Learning what a mixed, partly charged protein surface asks of an antibody

A protein surface that is greasy in one spot and charged in the next is hard to cover, because no single kind of side chain suits all of it. The target here, an F5/8 type C domain-containing protein from a Planctomycetaceae bacterium, has such a surface. Lysines stand near acidic residues, serines and threonines offer hydrogen bonds between them, and a small nonpolar patch lies to one side. The binder is an antibody Fv made of two chains, VH and VL. Both chains and the target are numbered sequentially from their first residue.

Target sequence: MAGELTPLVLLPRYSTFVGTSTGGAGKEYVTIAMDVTEFERAILNCWRGKLLGTSPTFGLTFQESSDQQTWSTCAGTNVSAYDPGEETEGQASATISKQWFRVKVVLGGTAPAATCWAVGFLERRLS

Starting binder, VH then VL: VH: QVQLQESGPGLVAPSQSLSITCTVSGFSDDDFDINWVRQPPGKGLEWLGMIIFRGRTFYNSALKSRLSISKDNSKSQVFLKMNSLHTDDTARYYCARTGDDDKFYWGQGTTVTVSS VL: DIVLTQSPASLSASVGETVTITCRASGNVDFPFAWYQQKQGKSPQLLVYYISILGDGVPSRFSGSGSGTQYSLKINSLQPDDFGSYYCQHLEDYIYTFGGGTKLEIK

Computed backbone of the complex, before any changes:
């Protein structure tokens, strides 16, 4: 039956991302794609430490794909730069609808930097 | 190049049902997510719903009871059905494919007028 | 449900001016946040996605920013081709929401 949970670490503790010193368009990072065919739901938590940089922005989203070429957001947890001086934690729950799953992180602002993690559980599909 | 073409009835009477077809061409016939968005004359965009790759559907909560979205992968077509039409449902109806990074690629839209 | 409130609803400005359009969310929104431009009689076109990333072919005089509940689109050195309507968009749990729109008229 559905309900069996498999632990998942998408971004391990102290994953650290940096952007450009000149500002402009955001800097994007993605994880390796994961085959999630056997799973029907994801329960995801993420955390972001204090943002560094000038007028920094930070985004973290969870993406799915059937072909690893077109990626759309499955469920996003915005641990945003609402208050850059403070850490933020978020949670999302998503129905898995495609074979491939990954995390995307986007940084904006001048010389931005952030430390984060993203972990959760995949709920196994039972037939 | 992916192309989207909406086709619909043009004029429909109140209390009847609306049916619009989105035909997708110029891409693989097996993997597309399609949104429906409408725009009443002189007003803003309103998202109606979406059908994703394997046929799961999601709807604007305010309209969910009247909407049905389905697809036919063999014909690369997606269908919007809306029941119990009111004159307020007069609008231009767009289909839009969800592309990379959730970017919408829009069709030209088709105008539907709900009037006696 | 999150509501996106754009301001101003309409705006007139001269060529060469800098304008800013704002979009306020009724609560904190998920990261996928975009801006679309719609010229009269045409379909909407992507300007900005992920708050601040420009779409393909979008001039650098456009820029997006924001966090939490407050987002903005800035247009530097306004051009005649920029008139039309602008919409913010948010995605959460497969549900999209558009703002009410801002109509930009060029004097």
């Amino acid at each position: 039956m559905a309900g069996e949970l498999t632990p998942l670490v998408l971004l391990p503790r102290y994953s650290t991302f940096v952007g450009t010193s000149t500002g402009g368009a955001g800097k994007e990072y993605v994880t390796i794609a994961m085959d999630v065919t056997e799973f029907e739901r994801a329960i995801l938590n993420c955390w972001r430490g204090k943002l560094l940089g000038t007028s920094p922005t930070f985004g973290l989203t969870f993406q799915e794909s059937s072909d690893q070429q077109t990626w759309s957001t499955c469920a996003g947890t915005n641990v945003s730069a609402y208050d850059p001086g403070e850490e933020t934690e978020g949670q999302a729950s998503a129905t898995i609808s495609k074979q491939w799953f990954r995390v995307k992180v986007v940084l904006g602002g001048t010389a931005p930097a952030a430390t984060c993690w993203a972990v959760g559980f995949l709920e196994r599909r039972l037939s | 190049q992916v192309q989207l073409q909406e086709s619909g009835p043009g004029l429909v009477a109140p209390s009847q049902s609306l049916s619009i077809t989105c035909t997708v061409s110029g891409f693989s016939d097996d993997d597309f997510d399609i949104n429906w968005v409408r725009q009443p004359p002189g007003k803003g965009l309103e998202w109606l719903g979406m059908i994703i790759f394997r046929g799961r559907t999601f709807y604007n909560s305010a309209l969910k009871s009247r909407l049905s979205i389905s697809k036919d992968n063999s014909k690369s077509q997606v269908f919007l059905k809306m029941n119990s039409l009111h004159t307020d449902d007069t609008a231009r109806y767009y289909c839009a494919r969800t592309g990379d990074d959730d970017k919408f690629y829009w069709g030209q839209g088709t105008t539907v007028t709900v009037s006696s | 449900d999150i509501v996106l409130t754009q301001s101003p609803a309409s705006l007139s400005a001269s060529v060469g001016e800098t304008v800013t359009i704002t979009c306020r969310a009724s609560g904190n929104v998920d990261f996928p946040f975009a801006w679309y431009q719609q010229k009269q009689g045409k379909s909407p076109q992507l300007l900005v996605y992920y708050i601040s990333i420009l779409g393909d072919g979008v001039p650098s005089r456009f820029s997006g920013s924001g966090s939490g509940t407050q987002y903005s689109l800035k247009i530097n050195s306004l051009q005649p081709d920029d008139f039309g309507s602008y919409y913010c968009q948010h995605l959460e749990d497969y549900i999209y929401t558009f703002g009410g729109g801002t109509k930009l008229e060029i004097k």

Structures and binding effects alike are computed, the latter from how a structure prediction model scored the interface; nothing was measured.

In the starting model, VH faced the polar and basic part of the site. Its D33 formed a salt bridge with target K98, its D101 formed another with target K104, and its D102 met target S72 and T73. VL covered the neighboring ground, with F31 against target G59, T61 and V106, and Y50 and I53 also on V106. Each trial below changed two or three residues of the best design so far.

Trial 1 combined VH R54->E + VH G99->W + VL Y50->S. VH R54 and G99 had made only light contact, with target S97 and with T70 and W71. VL Y50 did more, hydrogen bonding to target Q63 and lying against K104 and V106. When the three substitutions were introduced into the best design so far, binding to the target was predicted to be greatly weakened, so the starting design stayed in place. The model found no trustworthy placement for the variant, leaving no new contacts to read. Serine is much smaller than tyrosine and has no ring, which may have cost cover over K104 and V106.

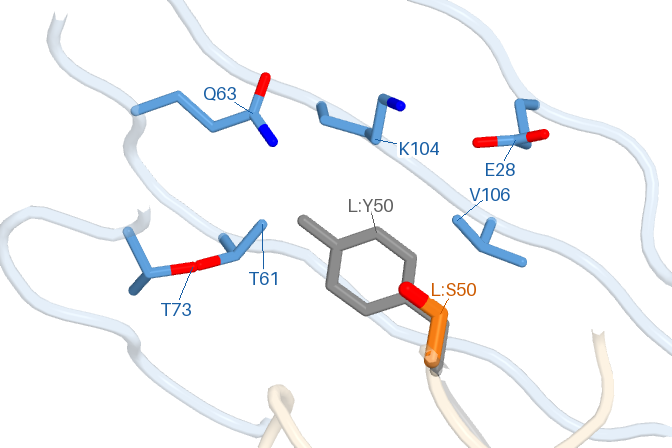
VL Y50->S laid onto the earlier design's pose, with the old side chain in gray, the new one in orange and target residues E28, T61, Q63, T73, K104 and V106 in blue. Throughout, dashed lines are the polar contacts of just the one model drawn; the text goes by what most predictions agree on, which may be fewer bonds.

Trial 2 joined VH R56->I + VH D102->A. R56 only grazed target T95, while D102 lay against S72 and T73 and hydrogen bonded to both the backbone and the side chain of T73. Binding to the target after this pair was predicted to be much reduced, and the starting design was kept. Again no reliable pose emerged. Alanine's side chain cannot hydrogen bond, so losing the D102 contacts with T73 is a plausible part of the cause.

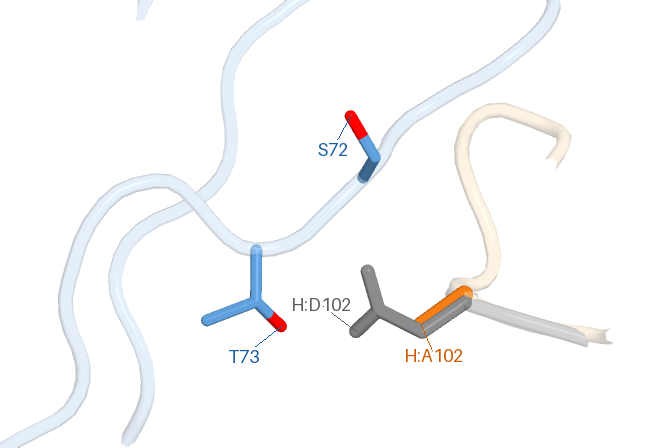
VH D102->A laid onto the earlier design's pose, beside target S72 and T73.

Trial 3 made three substitutions, VH D33->T + VH D100->Q + VL F31->Y. D33 held the salt bridge with target K98, D100 touched T70 and hydrogen bonded to the backbone of W71, and F31 covered G59, T61 and V106. Introducing them into the binder was predicted to decrease its affinity for the target sharply, and the best design so far did not change. The model could not place this variant with confidence either. Two of the three removed a negative charge, and the loss of D33's partnership with a lysine probably hurt.

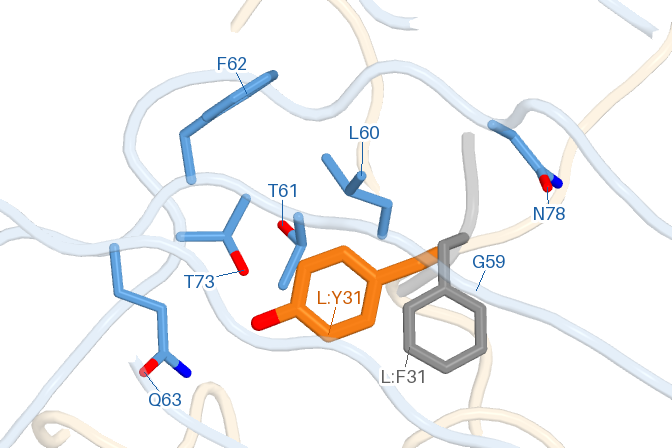
VL F31->Y laid onto the earlier design's pose, with target G59, L60, T61, F62, Q63, T73 and N78.

Trial 4 paired VH F53->D + VL D30->G. F53 had rested on target S66, and D30 had lightly touched N78. When introduced into this binder, the pair was predicted to improve binding to the target, and it was carried forward. The new D53 sat near target S97 and K98, while G30 made light contact with N78, S80 and A81. VL L91 lost its packing on T73. An acid close to a lysine is a likely gain, though the trial cannot separate it from the glycine.

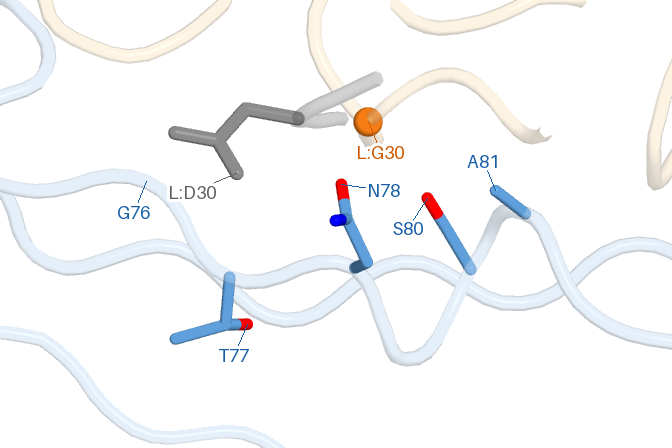
VL D30->G near target G76, T77, N78, S80 and A81.

Trial 5 brought in VH R54->S + VL P32->E + VL I53->F. In the updated design, R54 sat close to target R125, a clash of like charges. P32 lay on T73, and I53 on G26, E28 and V106. When these substitutions were introduced into the best design so far, binding to the target was predicted to be improved, and all three were kept. S54 lightly touched S97, E32 still lay on T73, and F53 spread over A25, G26, E28, V106 and L107. Relief of the arginine repulsion and the larger nonpolar ring both fit the gain, but their shares are unknown.

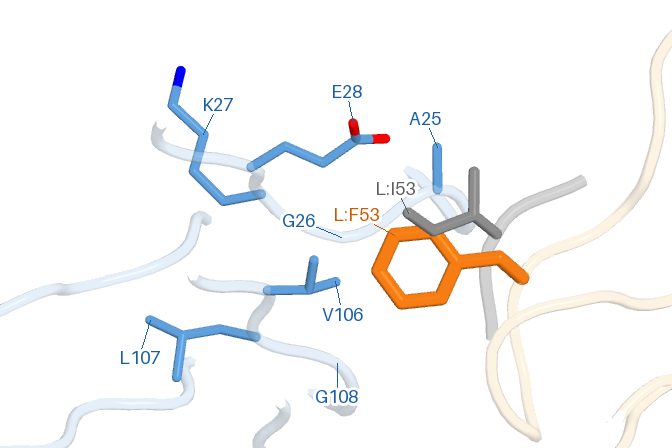
VL I53->F against target A25, G26, K27, E28, V106, L107 and G108.

Trial 6 tested VH D53->N + VH D102->Q. By now D53 hydrogen bonded to target S66 and lay against K98, and D102 kept its contacts with S72 and T73. Binding to the target after these substitutions was predicted to be much reduced, and they were dropped. N53 still touched K98 but lost S66. Q102 kept one hydrogen bond to T73 but lost the one to its backbone, along with S72. Contacts made by VH D101, VL Y50 and VL Y94 also disappeared. Both substitutions exchanged a charged side chain for a neutral one, which probably suited this partly basic surface less well.

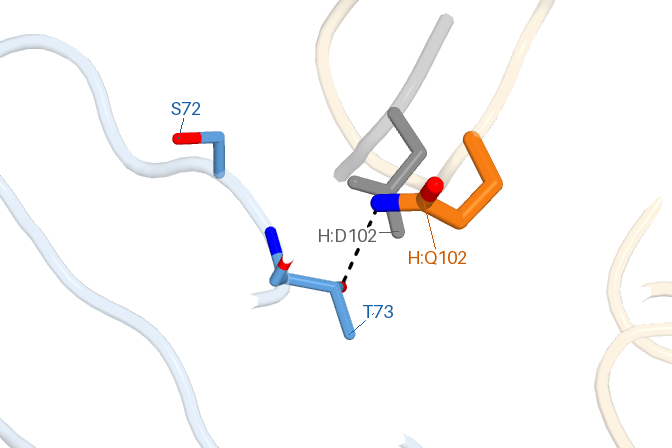
VH D102->Q beside target S72 and T73.

Trial 7 changed VL alone, with F31->L + Y49->E. F31 packed against target F58, G59, S80 and V106, and its backbone hydrogen bonded to S80. Y49 brushed E28. Introducing this pair into the binder was predicted to decrease its affinity for the target sharply, so the best design so far stood. L31 kept much of the packing but not the contacts with S80, and VL Y50 lost its hydrogen bond to Q63. E49 now faced target E28, and that repulsion between two acids is a likely contributor.

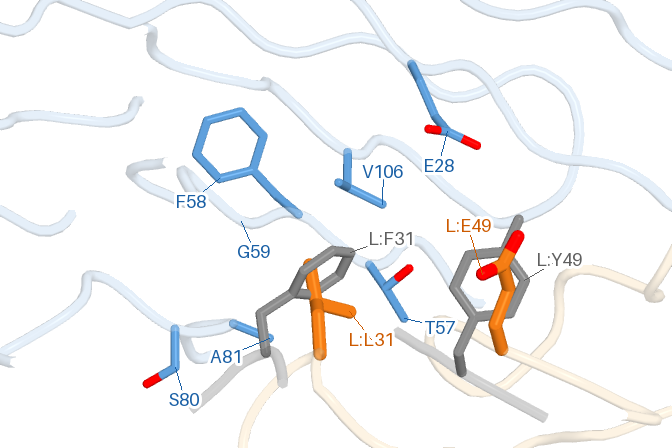
VL F31->L and Y49->E near target E28, T57, F58, G59, S80, A81 and V106.

Trial 8 combined VH D101->G + VL E32->D. D101 was richly connected: a salt bridge with target K104, a hydrogen bond to Q63, a backbone pairing with W71, and an unfavorable closeness to E28. E32 lay on T73. When introduced into this binder, the pair was predicted to have essentially no effect on binding to the target, and it was not carried forward. G101 and D32 made only light contacts. Meanwhile VH D100 gained a salt bridge with target R102 and a hydrogen bond to Q63, and VH D33 gained one to S72. These new polar contacts may have made up for those lost.

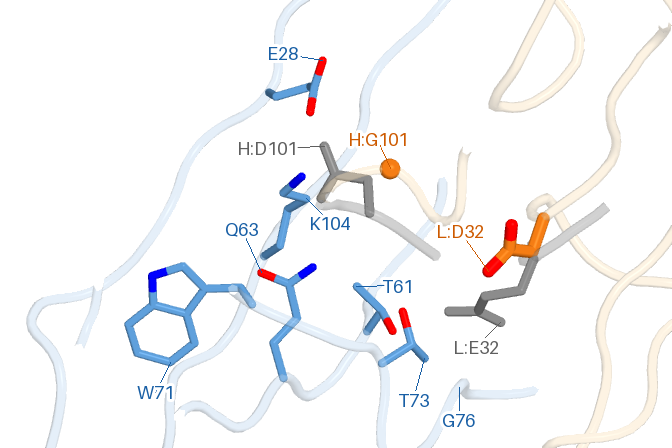
VH D101->G and VL E32->D among target E28, T61, Q63, W71, T73, G76 and K104.

Trial 9 put together VH D100->M + VL F31->L. D100 hydrogen bonded to the backbone of target W71, and F31 held its place on F58, G59, S80 and V106. When the pair was introduced into the best design so far, binding to the target was predicted to be greatly weakened, and the design was left as it was. No dependable pose came out. Methionine is uncharged and cannot readily replace aspartate's hydrogen bond, which may explain part of the loss.

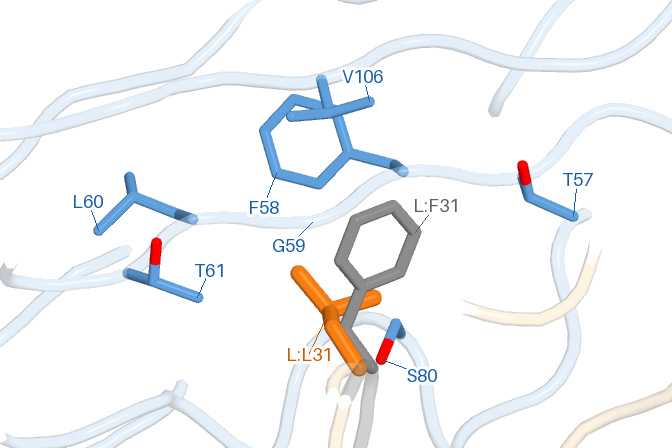
VL F31->L laid onto the earlier design's pose, with target T57, F58, G59, L60, T61, S80 and V106.

Trial 10 made three VH substitutions, D31->S + R56->P + D102->E. D31 packed on target S66 but sat near the like-charged D67, R56 lightly touched T95 and S97, and D102 held S72 and T73. Binding to the target after these changes was predicted to be much reduced, and none was kept. S31 made only light contact and P56 none that lasted. E102 kept its packing and its hydrogen bond to the T73 backbone, but lost the one to the T73 side chain. Glutamate has the same charge as aspartate but is longer, so size may matter at this position as well as charge.

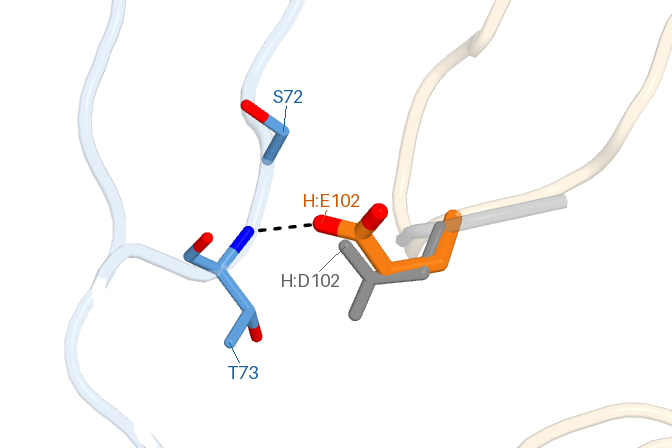
VH D102->E beside target S72 and T73.

Trial 11 tried VH D29->L + VH D33->A + VL F53->L. D29 sat near target D67, an unfavorable pairing of acids. D33 held its salt bridge with K98, and F53 covered A25, G26, E28, V106 and L107. Introducing these substitutions into the binder was predicted to decrease its affinity for the target, and the best design so far remained. L29 and A33 made no steady contact, while L53 lay on G26, K27, E28 and V106. VH D53 formed a salt bridge with K98 but gave up S66. Losing D33's charge beside K98 probably outweighed these rearrangements.

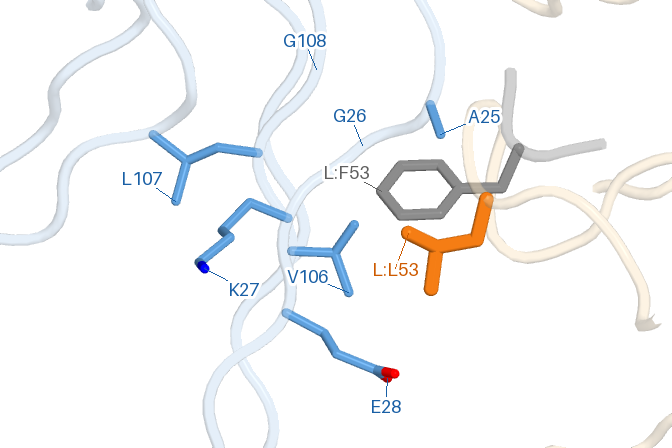
VL F53->L against target A25, G26, K27, E28, V106, L107 and G108.

Trial 12 changed two VL tyrosines, Y50->H + Y94->W. Y50 hydrogen bonded to target Q63 and packed on V106. Y94 hydrogen bonded to E64 and to the backbone of T95, and packed on C74. When introduced into this binder, the pair was predicted to impair binding to the target, and it was set aside. H50 only skimmed E28 and V106. W94 packed on C74 and A75 without the hydrogen bonds. The lost polar contacts are a reasonable explanation, since the tryptophan kept a large aromatic surface.

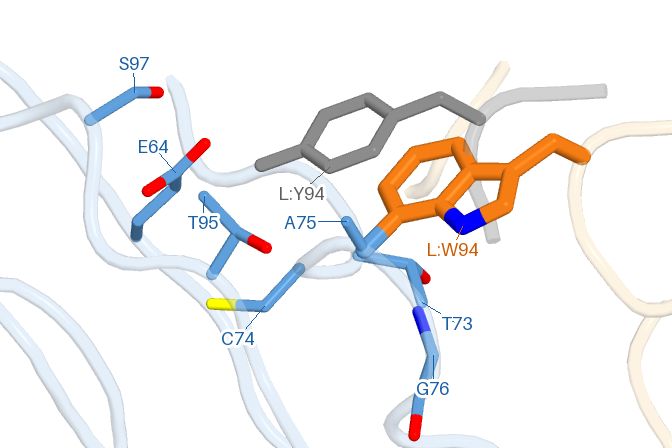
VL Y94->W near target E64, T73, C74, A75, G76, T95 and S97.

Trial 13 tested VL S52->A + VL L91->F. Both old residues touched the target only lightly, S52 at G24, T57 and G108, and L91 at T73. When the pair was introduced into the best design so far, binding to the target was predicted to be greatly weakened, and the design was unchanged. A52 had no steady contact, yet F91 packed more firmly on T73. The contacts do not explain so large a loss.

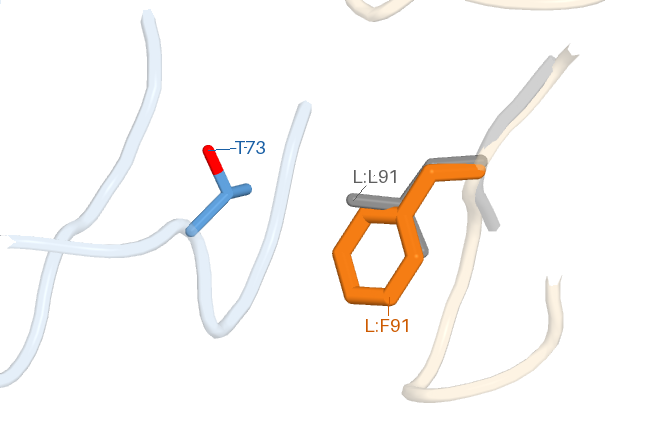
VL L91->F beside target T73.

Trial 14 joined VH D31->Y + VL G30->D. D31 packed on target S66 near the acidic D67, and G30 lightly touched T77, N78 and S80. Binding to the target after this pair was predicted to be improved, and both substitutions were carried forward. Y31 kept its place on S66 without the like charge. D30 hydrogen bonded to S80 and to the backbone of T77. VH I52 now packed on K98, and VH D53 formed a salt bridge with it. Less repulsion near D67 and more polar contact at VL 30 may both have helped.

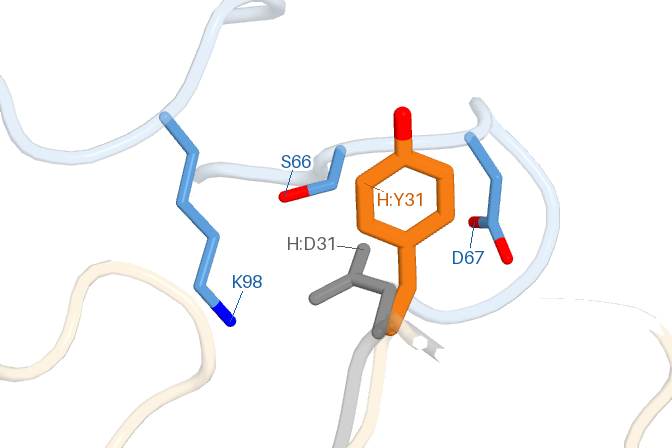
VH D31->Y near target S66, D67 and K98.

Trial 15 paired VH I52->E + VL E32->Q. I52 packed on target K98, and E32 packed on T73 and hydrogen bonded to T61 and T73. Introducing the pair into the binder was predicted to decrease its affinity for the target sharply, and it was rejected. E52 formed a salt bridge with target K27, but VH D53 lost its contacts with K98. Q32 only brushed E28 and V106. The new charge pair apparently did not repay what was lost around K98 and T73.

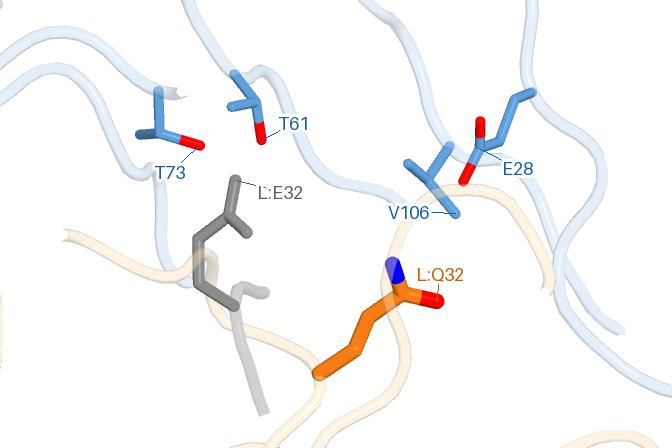
VL E32->Q with target E28, T61, T73 and V106.

Trial 16 combined VH D53->H + VL F31->M. D53 hydrogen bonded to target S66 and bridged to K98, while F31 packed on G59 and V106. When introduced into this binder, the pair was predicted to impair binding to the target, and the best design so far was retained. H53 kept S66 but lost K98. M31 touched more of the surface, adding F58 and S80, so fewer contacts at that position cannot be the reason. Loss of the negative charge facing K98 is the more likely one.

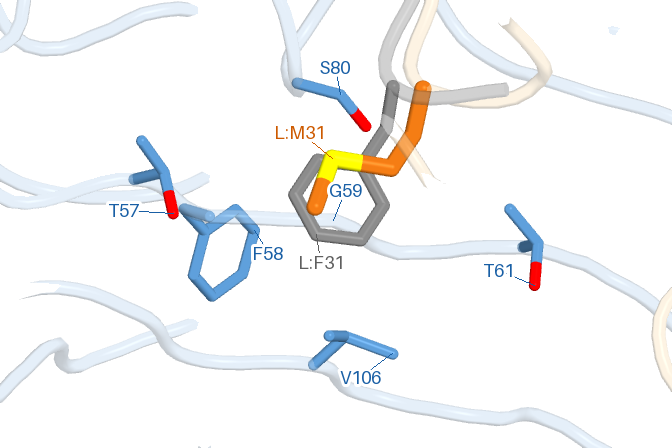
VL F31->M against target T57, F58, G59, T61, S80 and V106.

The best design overall was the one from trial 14, predicted to bind far better than the start. It differs from the start by VH D31->Y, F53->D and R54->S, and by VL P32->E and I53->F. VL position 30 went to glycine and back to aspartate.

Final binder, VH then VL: VH: QVQLQESGPGLVAPSQSLSITCTVSGFSDDYFDINWVRQPPGKGLEWLGMIIDSGRTFYNSALKSRLSISKDNSKSQVFLKMNSLHTDDTARYYCARTGDDDKFYWGQGTTVTVSS VL: DIVLTQSPASLSASVGETVTITCRASGNVDFEFAWYQQKQGKSPQLLVYYISFLGDGVPSRFSGSGSGTQYSLKINSLQPDDFGSYYCQHLEDYIYTFGGGTKLEIK

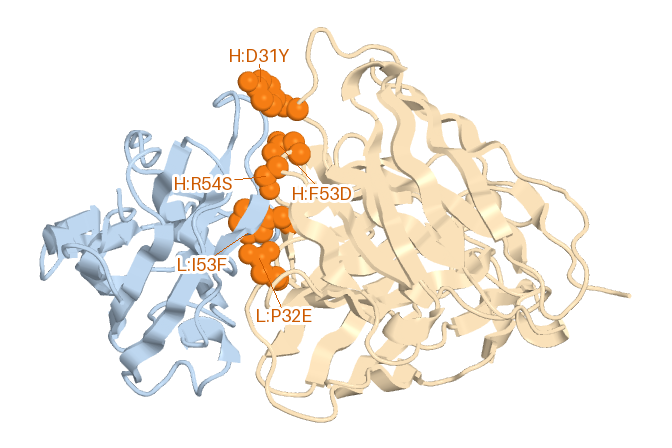
The whole final complex, with the target in pale blue, the binder in pale orange and the side chains that differ from the start as orange spheres.

What does this target want from a binder? Since every trial changed several residues together, each lesson is what the predictions favor, not proof about a single position. Around target K98 they favor acids at VH 33 and 53: threonine or alanine at 33, and asparagine or histidine at 53, all appeared in weakened variants. At VH 102, beside target S72 and T73, aspartate looks best, as alanine, glutamine and even glutamate accompanied large losses. Aspartate is also favored at VH 100, where glutamine and methionine fared badly. VH D101 has many contacts, but its change to glycine, made together with VL E32->D, cost almost nothing, so it may be less essential than it looks.

On the VL side, the predictions favor phenylalanine at 31 over tyrosine, leucine or methionine, and a broad aromatic ring at 53 near target V106. Tyrosines at 50 and 94 suit a surface that needs both ring and hydrogen bond. An acid at 32 seems suitable near target T61 and T73, while aspartate at 30 is promising but unsettled, because glycine there was also part of an improved design. The things to avoid are positive charge near target R125, extra negative charge near target E28 or D67, and the trade of a well-placed acid for a neutral side chain. More contact alone is a poor guide: a larger side chain at VL 91 touched the target more, yet came with a much weaker prediction.